A binder at this site had to cover exposed aromatic and aliphatic side chains, spread over strands and loops, while accommodating the charged groups and backbone hydrogen-bonding partners between them. The target was a bacterial transcriptional regulator, or possibly one domain of it, and the binder was a nanobody.

Target sequence: MSSTLEYIEFICNQIDEEWHPSYRKMFGDYFVYIRNKPIILVCDDVAYVKKLPCIASLMKDAESDIPFQGANEWYILDIEDRALVDEVVSALEKVSTVPLKRKRKKTP

Starting nanobody: QLQLVESGGGLVQAGGSMRLSCAASGTIIVTIMGWHRQAPGKQRELVAKISGGKATYDDSVKGRFTISRDNTKNTVYLQMNSLKVEDTAVYYCAAADLNDIIPPYWGQGTQVTVSS

A model of the two together, with the target as the first chain:
């Protein structure tokens, strides 16, 4: 099953507005963006963040799983823990980049 | 950089079959490919996706549509059988590398029209 819009909106509400949280639907699931950087992957109503060194200590007790077939393992983020979410988002945002957008040809 | 080139589509009678193809060209390795569709006045919806060799289908097309991928050509196919008028939509190919958090690339779309 895909992720629900209700759950995505709940996730965004767990994130401080100063981070400008937003989301985009992709392949029946969602990516949550923080200051235009894709940080949280939501598959089957489970929130995931990449296993990067900058959050290893923060996520020391977290479970890990693959969010979809063919993926690396990601940390499962406890979205109800607002303090943890804020620390993780802050750390990941600092090391993330705004993705290169695939440009669509603009009609002249 | 990644470009998606769709082929197939057109007009078909209900009960008929059609095959869509989408070739991804470029240097980016994608981990997921799939097809979405958008009927008039509706939101774009997932039809089928394939990643790691596993195909996933929307319930409305299970048993009628088959997605497959040729990794050597970075090409995804959608075989559509037992077509219904309700399958009428613009079909979009999509591809992404979600391991590197790269947003999906989209094709231009191809119209599929199923007449009764």
């Amino acid at each position: 099953m895909s992720s629900t819009l209700e759950y995505i909106e709940f996730i965004c509400n767990q994130i401080d507005e100063e981070w400008h949280p937003s989301y985009r639907k992709m392949f029946g699931d969602y990516f949550v963006y923080i200051r235009n950087k894709p940080i949280i992957l939501v598959c089957d109503d489970v929130a995931y963040v990449k296993k990067l060194p900058c959050i290893a200590s923060l996520m020391k007790d977290a479970e890990s799983d693959i969010p979809f077939q063919g993926a690396n393992e990601w940390y499962i983020l406890d979205i109800e823990d607002r303090a943890l979410v804020d620390e993780v988002v802050s750390a990941l945002e600092k090391v993330s980049t705004v993705p290169l957008k695939r440009k669509r040809k603009k009609t002249p | 950089q990644l470009q998606l080139v769709e082929s197939g589509g057109g007009l078909v009678q209900a009960g008929g079959s059609m095959r869509l193809s989408c070739a991804a060209s470029g240097t980016i390795i994608v981990t997921i490919m799939g097809w979405h569709r958008q009927a008039p006045g509706k939101q774009r919806e997932l039809v089928a996706k394939i990643s790691g060799g596993k195909a996933t289908y929307d319930d409305s097309v299970k048993g009628r549509f088959t997605i497959s991928r040729d990794n050597t050509k970075n090409t995804v196919y959608l075989q559509m059988n037992s077509l219904k008028v309700e399958d009428t939509a613009v079909y979009y190919c999509a591809a992404a590398d979600l391991n590197d958090i790269i947003p999906p690339y989209w094709g231009q779309g191809t119209q599929v029209t199923v007449s009764s």

All structures and outcomes here were predicted by computation, and none was checked by experiment. Numbering is sequential along each chain and follows no antibody scheme.

In the starting model, binder Ile32, His36, Leu46, Lys49 and Ala94 surrounded target Phe27, while CDR3 lay across target Met26, Phe31, Lys50 and Trp74. Each round applied script-chosen substitutions to the incumbent, the best design so far.

## Round 1

Predicted binding was greatly reduced by p.Ser51Lys/p.Ile101Glu/p.Tyr105Gln. Binder Ser51 had touched target Phe68 and hydrogen-bonded to the Gln69 backbone, Ile101 had contacted target Phe31, Pro38, Lys50 and Trp74, and Tyr105 had rested against target Arg102. New charges beside aromatic rings may have been costly, but no reliable pose emerged.

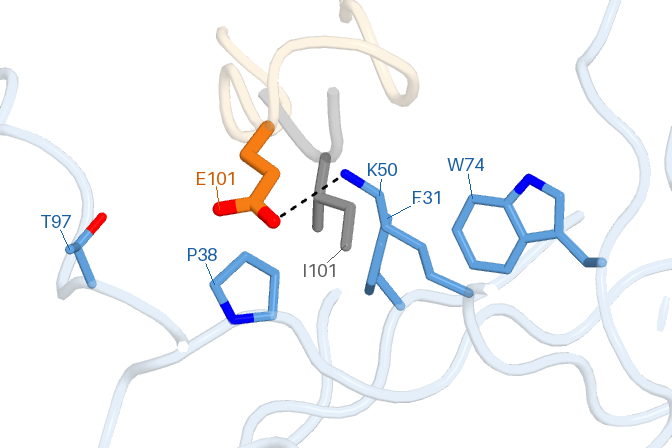
The p.Ile101Glu substitution, with the old side chain gray, the new one orange, and target Phe31, Pro38, Lys50 and Trp74 blue. The close-ups each come from a single predicted structure, whose polar contacts are dashed; only those that persist from model to model count as bonds in the text.

## Round 2

The p.Ile32Leu/p.Asn99Gly variant was a poorer predicted binder. Ile32 in CDR1 had bordered target Phe27, and Asn99 in CDR3 had hydrogen-bonded to target Lys50 and Asn72. Glycine removed an amide and perhaps loosened the loop, although the variant's placement was too uncertain to tell.

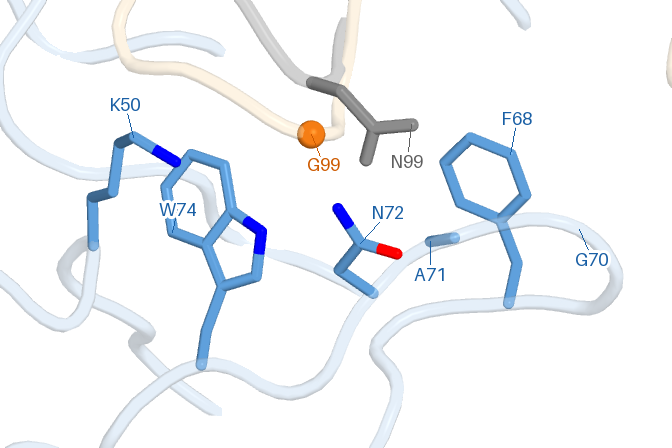
The p.Asn99Gly substitution near target Lys50, Asn72 and Trp74.

## Round 3

The calculation strongly disfavored p.Gly34Gln/p.Gly52His/p.Pro103Phe. Binder Gly34 had grazed target Phe27, Gly52 had skirted target Gln69 and Gly70, and Pro103 had met target Pro99. All three replacements added bulk, so crowding was plausible, but there was no dependable complex to inspect.

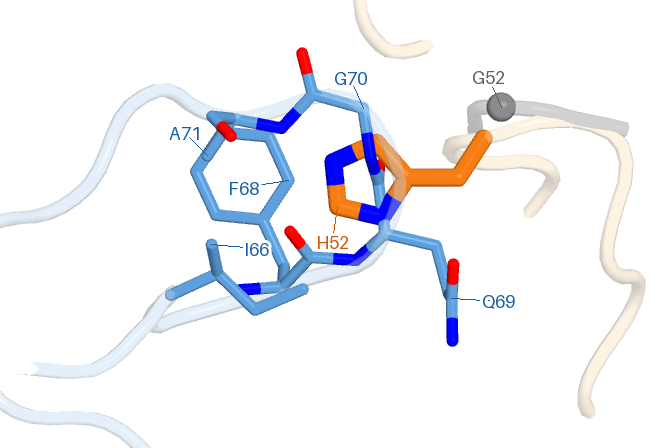
The p.Gly52His substitution laid onto the incumbent's pose, beside target Phe68, Gln69 and Gly70.

## Round 4

With p.Ala94Phe/p.Leu98Thr/p.Pro103Ala, all in CDR3, predicted affinity decreased sharply. Binder Ala94 had adjoined target Phe27, Leu98 had bridged target Phe31 and Phe68, and Pro103 had touched target Pro99. The new pose was unresolved; an oversized ring or lost hydrophobic coverage could each have contributed.

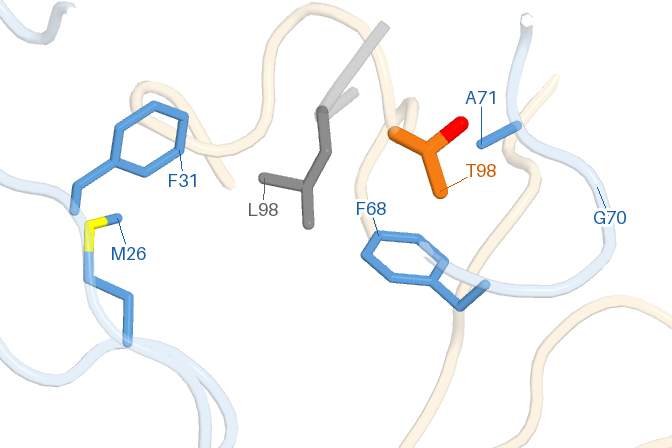
The p.Leu98Thr substitution with target Met26, Phe31 and Phe68.

## Round 5

The pair p.Ala95Phe/p.Leu98Ser was computed to be unfavorable. Binder Ala95 had only brushed target Phe27, whereas Leu98 had engaged two target rings. A small, polar serine would cover those poorly, but the variant could not be placed reliably and neither change was isolated.

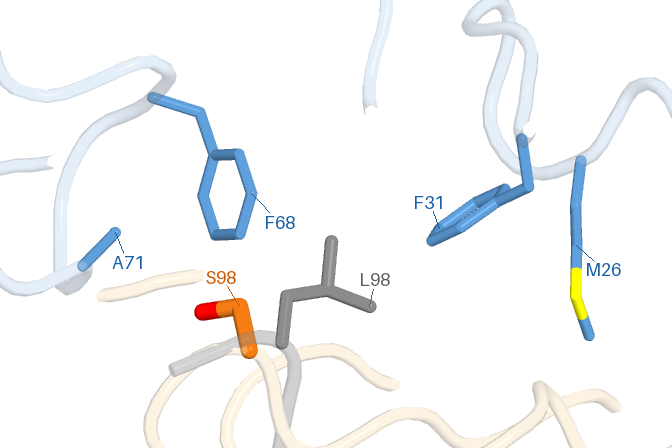
The p.Leu98Ser substitution beside target Met26, Phe31 and Phe68.

## Round 6

After p.Ser51Ala/p.Pro104Leu, predicted binding was essentially unchanged. Binder Ala51 still touched target Phe68 but lost the hydrogen bond to Gln69, while Leu104 reached target Phe31 as well as Met26. As the pose shifted, binder Trp106 gained target Met26, Ile101 left target Phe31 and Trp74, and Tyr105 left target Arg102. Gains and losses may have cancelled, and the starting design remained the incumbent.

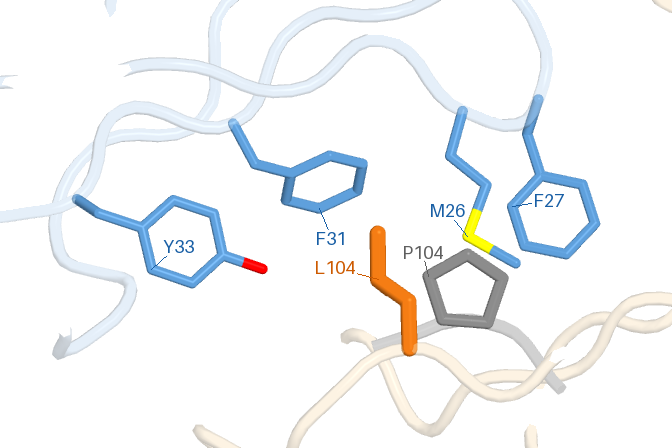
The p.Pro104Leu substitution with target Met26, Phe27, Phe31 and Tyr33.

## Round 7

With p.Ile101Thr/p.Pro103Ser, predicted binding was improved. Binder Thr101 gave up isoleucine's broad packing and merely grazed target Lys50, Ser103 released target Pro99, and Tyr105 left target Arg102. In the shifted pose, however, binder Ile102 settled against target Phe31, and the backbones of binder Gly52 and Asp100 hydrogen-bonded to target Gln69 and Lys50, respectively. The benefit probably came from this repositioning of neighbors. The variant became the incumbent, carrying both substitutions forward.

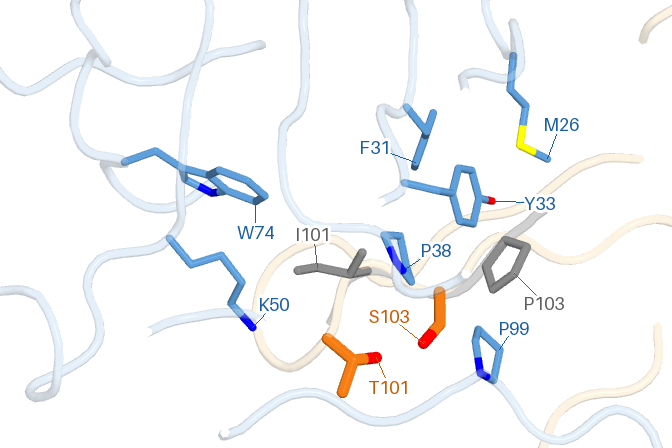
The p.Ile101Thr/p.Pro103Ser pair near target Phe31, Pro38, Lys50, Trp74 and Pro99.

## Round 8

The p.Ile32Glu/p.Asn99Lys/p.Asp100Leu variant was a far poorer predicted binder. Binder Ile32 had flanked target Phe27, and Asn99 and Asp100 had both bonded to target Lys50 through their backbones. No trustworthy pose resulted, possibly because a carboxylate suited the ring poorly or the two lysines repelled.

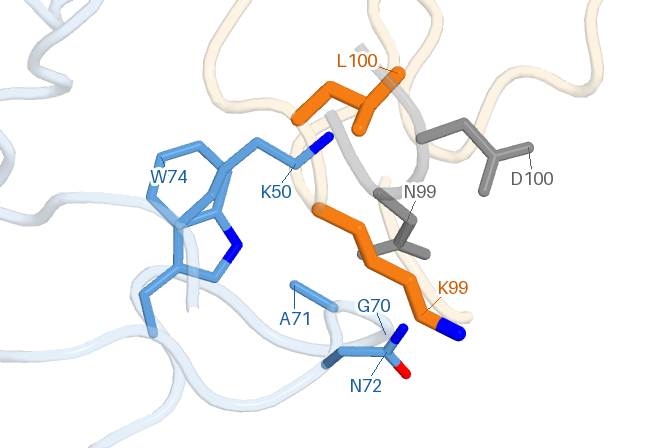
The p.Asn99Lys/p.Asp100Leu pair laid onto the incumbent's pose, near target Lys50, Asn72 and Trp74.

## Round 9

In CDR2, p.Lys49His/p.Ser51Tyr was computed to be highly unfavorable. Binder Lys49 had lain against target Phe27, hydrogen-bonded to its backbone and formed a salt bridge with Asp29; binder Ser51 had bonded to target Gln69. Histidine probably lacked the reach and charge, and tyrosine may have lacked room, though the new geometry was undetermined.

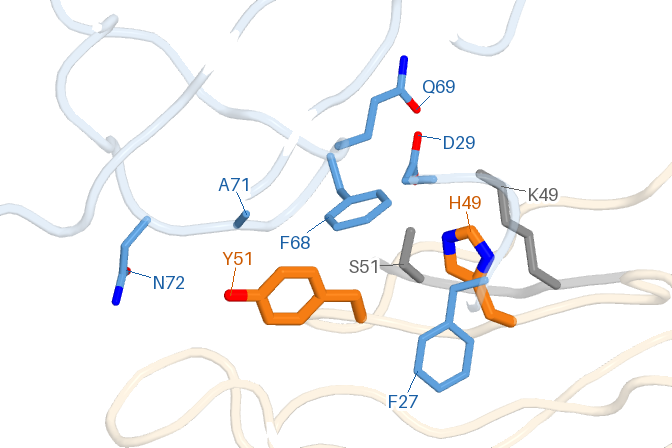
The p.Lys49His/p.Ser51Tyr pair with target Phe27, Asp29, Phe68 and Gln69.

## Round 10

Predicted affinity decreased with p.Ile32Met/p.Asp100Tyr. Binder Met32 reached target Phe68 in addition to Phe27, but Tyr100 lost the backbone hydrogen bond to target Lys50. The pose moved, costing binder His36 its bond to the target Phe27 backbone and Ile102 its contacts with target Ile39 and Trp74. These losses apparently outweighed the extra packing.

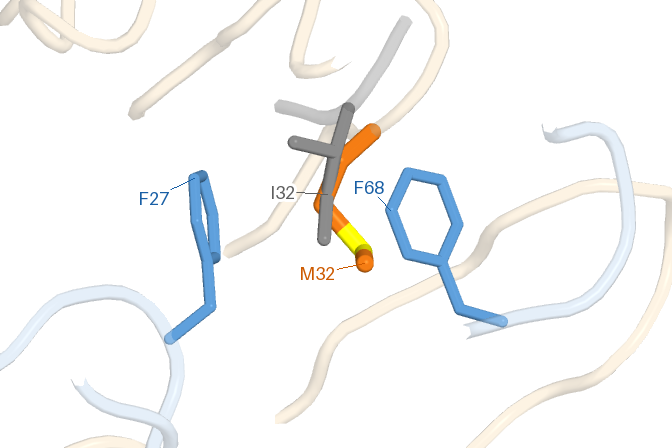
The p.Ile32Met substitution beside target Phe27 and Phe68.

## Round 11

The pair p.Gly34Leu/p.Asn99Pro greatly reduced predicted binding. Binder Gly34 had sat at the edge of target Phe27, and Asn99 had bonded to target Lys50 and Asn72. Leucine added bulk, while proline removed a backbone NH and restricted the loop. Without a credible pose, either remained a possible cause.

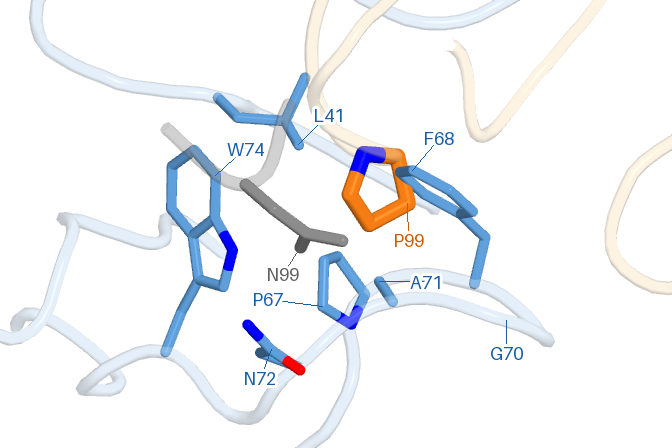
The p.Asn99Pro substitution laid onto the incumbent's pose, near target Phe68, Asn72 and Trp74.

## Round 12

The combination p.Ser51Ala/p.Asn99Lys was heavily disfavored by the calculation. Binder Ala51 kept target Phe68 but lost the Gln69 hydrogen bond. Binder Lys99 only skimmed target Lys50, losing asparagine's bonds to it and to Asn72. Since Ala51 had been tolerated in round 6, suspicion fell on Lys99, although the differing backgrounds left this unproven.

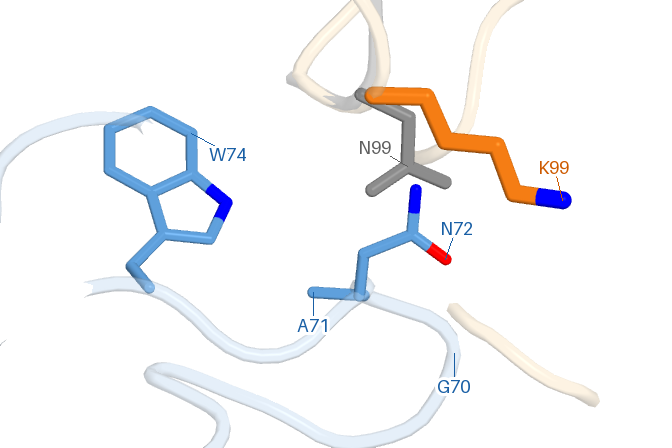
The p.Asn99Lys substitution with target Gly70, Ala71, Asn72 and Trp74.

## Round 13

In CDR1, p.Ile32Val/p.Met33Ile gave a poorer predicted binder. Binder Val32 still met target Phe27, Ile33 lost methionine's faint contact with that residue, and Ser51 no longer leaned on target Phe68. These small differences did not clearly explain the result.

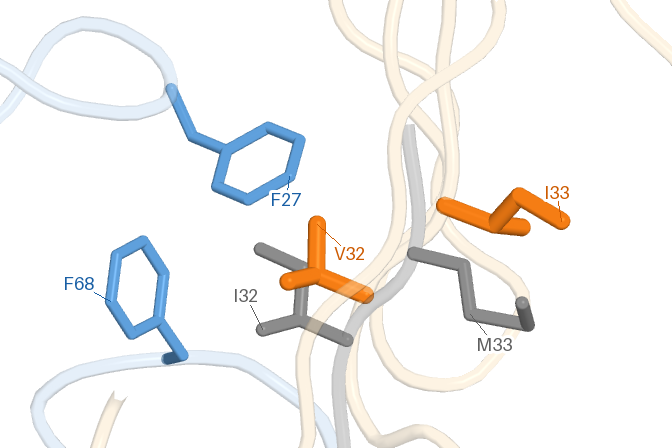
The p.Ile32Val/p.Met33Ile pair near target Phe27 and Phe68.

## Round 14

Predicted binding was reduced by p.Thr31Asp/p.Thr101Asn/p.Ser103Gly. Binder Asp31 retained contact with target Phe68, and Gly103 stayed off the target. Binder Asn101 gained target Phe31 and Pro38, Ala96 gained target Phe27, and Asn99 bonded to target Trp74. However, the backbone bonds of binder Gly52 and Asp100 disappeared, and Leu98 left target Phe31. Those losses, or the new charge beside a ring, may have dominated.

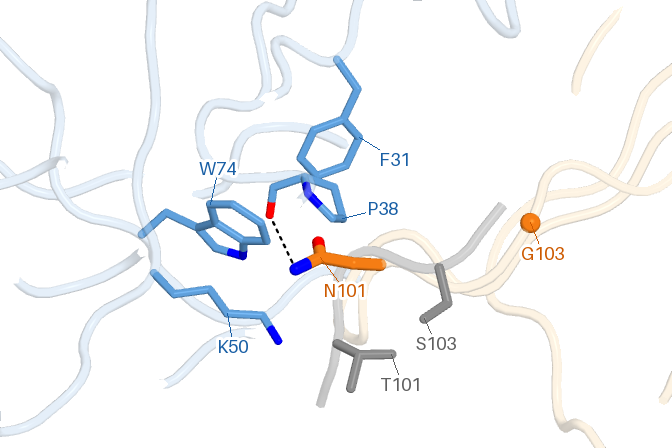
The p.Thr101Asn/p.Ser103Gly pair with target Phe31, Pro38, Lys50 and Trp74.

## Round 15

With p.Asn99Ser/p.Asp100Tyr, predicted affinity decreased steeply. The original CDR3 pair had supplied hydrogen bonds to target Lys50 and Asn72. Disturbing this stretch plausibly unseated the loop, but the model offered no firm arrangement for the variant.

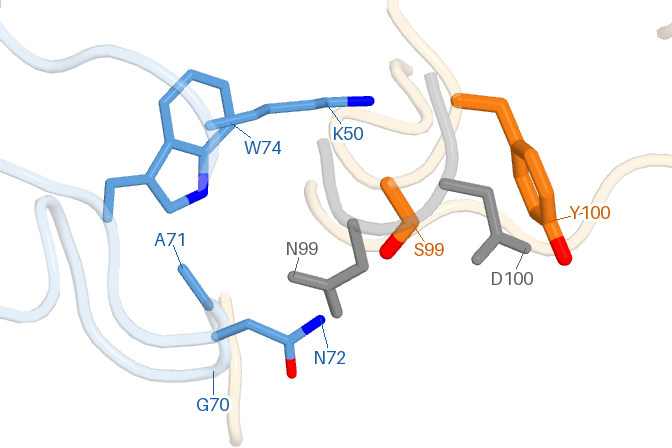
The p.Asn99Ser/p.Asp100Tyr pair beside target Lys50, Asn72 and Trp74.

## Round 16

With p.Val30Leu/p.Lys54Ile/p.Ala96Leu, predicted affinity increased greatly. Where binder Ala96 had scarcely reached target Phe27 and Phe31, Leu96 nestled against both and Met26. Ile54 in CDR2 firmed up a marginal contact with target Gln69, while position 30 in CDR1 still made no lasting contact. Binder Leu98 gained target Trp74 and a backbone bond to Lys50, and Thr101 gained target Val95. Binder Lys49 lost its salt bridge to target Asp29, and Thr31 and Ser51 left target Phe68. Filling a hydrophobic gap at position 96 was a plausible explanation, though no variant isolated it. All three substitutions passed into the new incumbent.

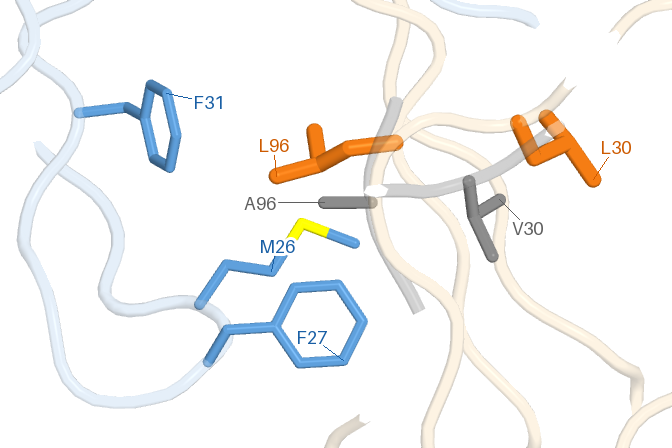
The p.Val30Leu/p.Ala96Leu pair, shown with target Met26, Phe27 and Phe31.

## The resulting design

The best design overall carried p.Val30Leu/p.Lys54Ile/p.Ala96Leu/p.Ile101Thr/p.Pro103Ser. It was a far better predicted binder than the start, with a confidently modelled interface.

Final nanobody: QLQLVESGGGLVQAGGSMRLSCAASGTIILTIMGWHRQAPGKQRELVAKISGGIATYDDSVKGRFTISRDNTKNTVYLQMNSLKVEDTAVYYCAALDLNDTISPYWGQGTQVTVSS

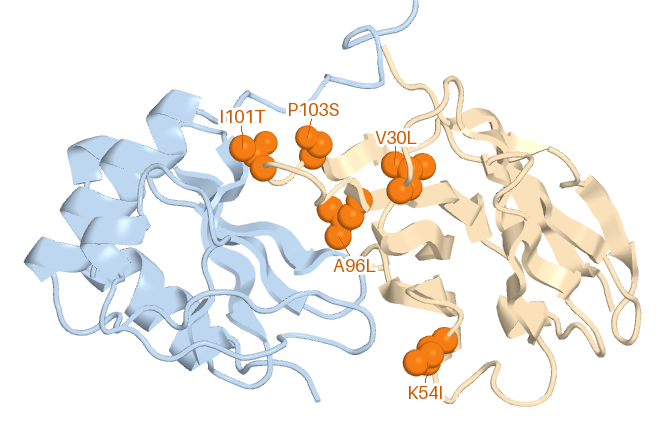
The final complex, with the target pale blue, the binder pale orange and side chains that differ from the start as orange spheres.

The predictions favored enclosing target Phe27 with binder Ile32, His36, Leu46, Lys49 and Ala94, with His36 and Lys49 also hydrogen-bonding to its backbone. They favored aliphatic CDR3 side chains over the neighboring hydrophobic surface: Leu96 on target Met26, Phe27 and Phe31, Leu98 on target Phe68 and Trp74, Ile102 on target Phe31, Pro38, Ile39 and Trp74, and Pro104 on target Met26, Pro38 and Pro99. Around this core, the backbones of binder Leu98 and Asp100 held target Lys50, while the small Ser51 and nonpolar Ile54 met target Gln69.

The calculations disfavored variants with bulk at binder positions 34, 52, 94 or 95, polar residues at 98, new charges beside the target's rings, or any tested replacement of Ile32, Lys49, Asn99 or Asp100. Because substitutions always came in groups, each of these cautions was an inference. Overall, the predictions favored added hydrophobic packing that left the CDR3 backbone hydrogen-bonded to target Lys50.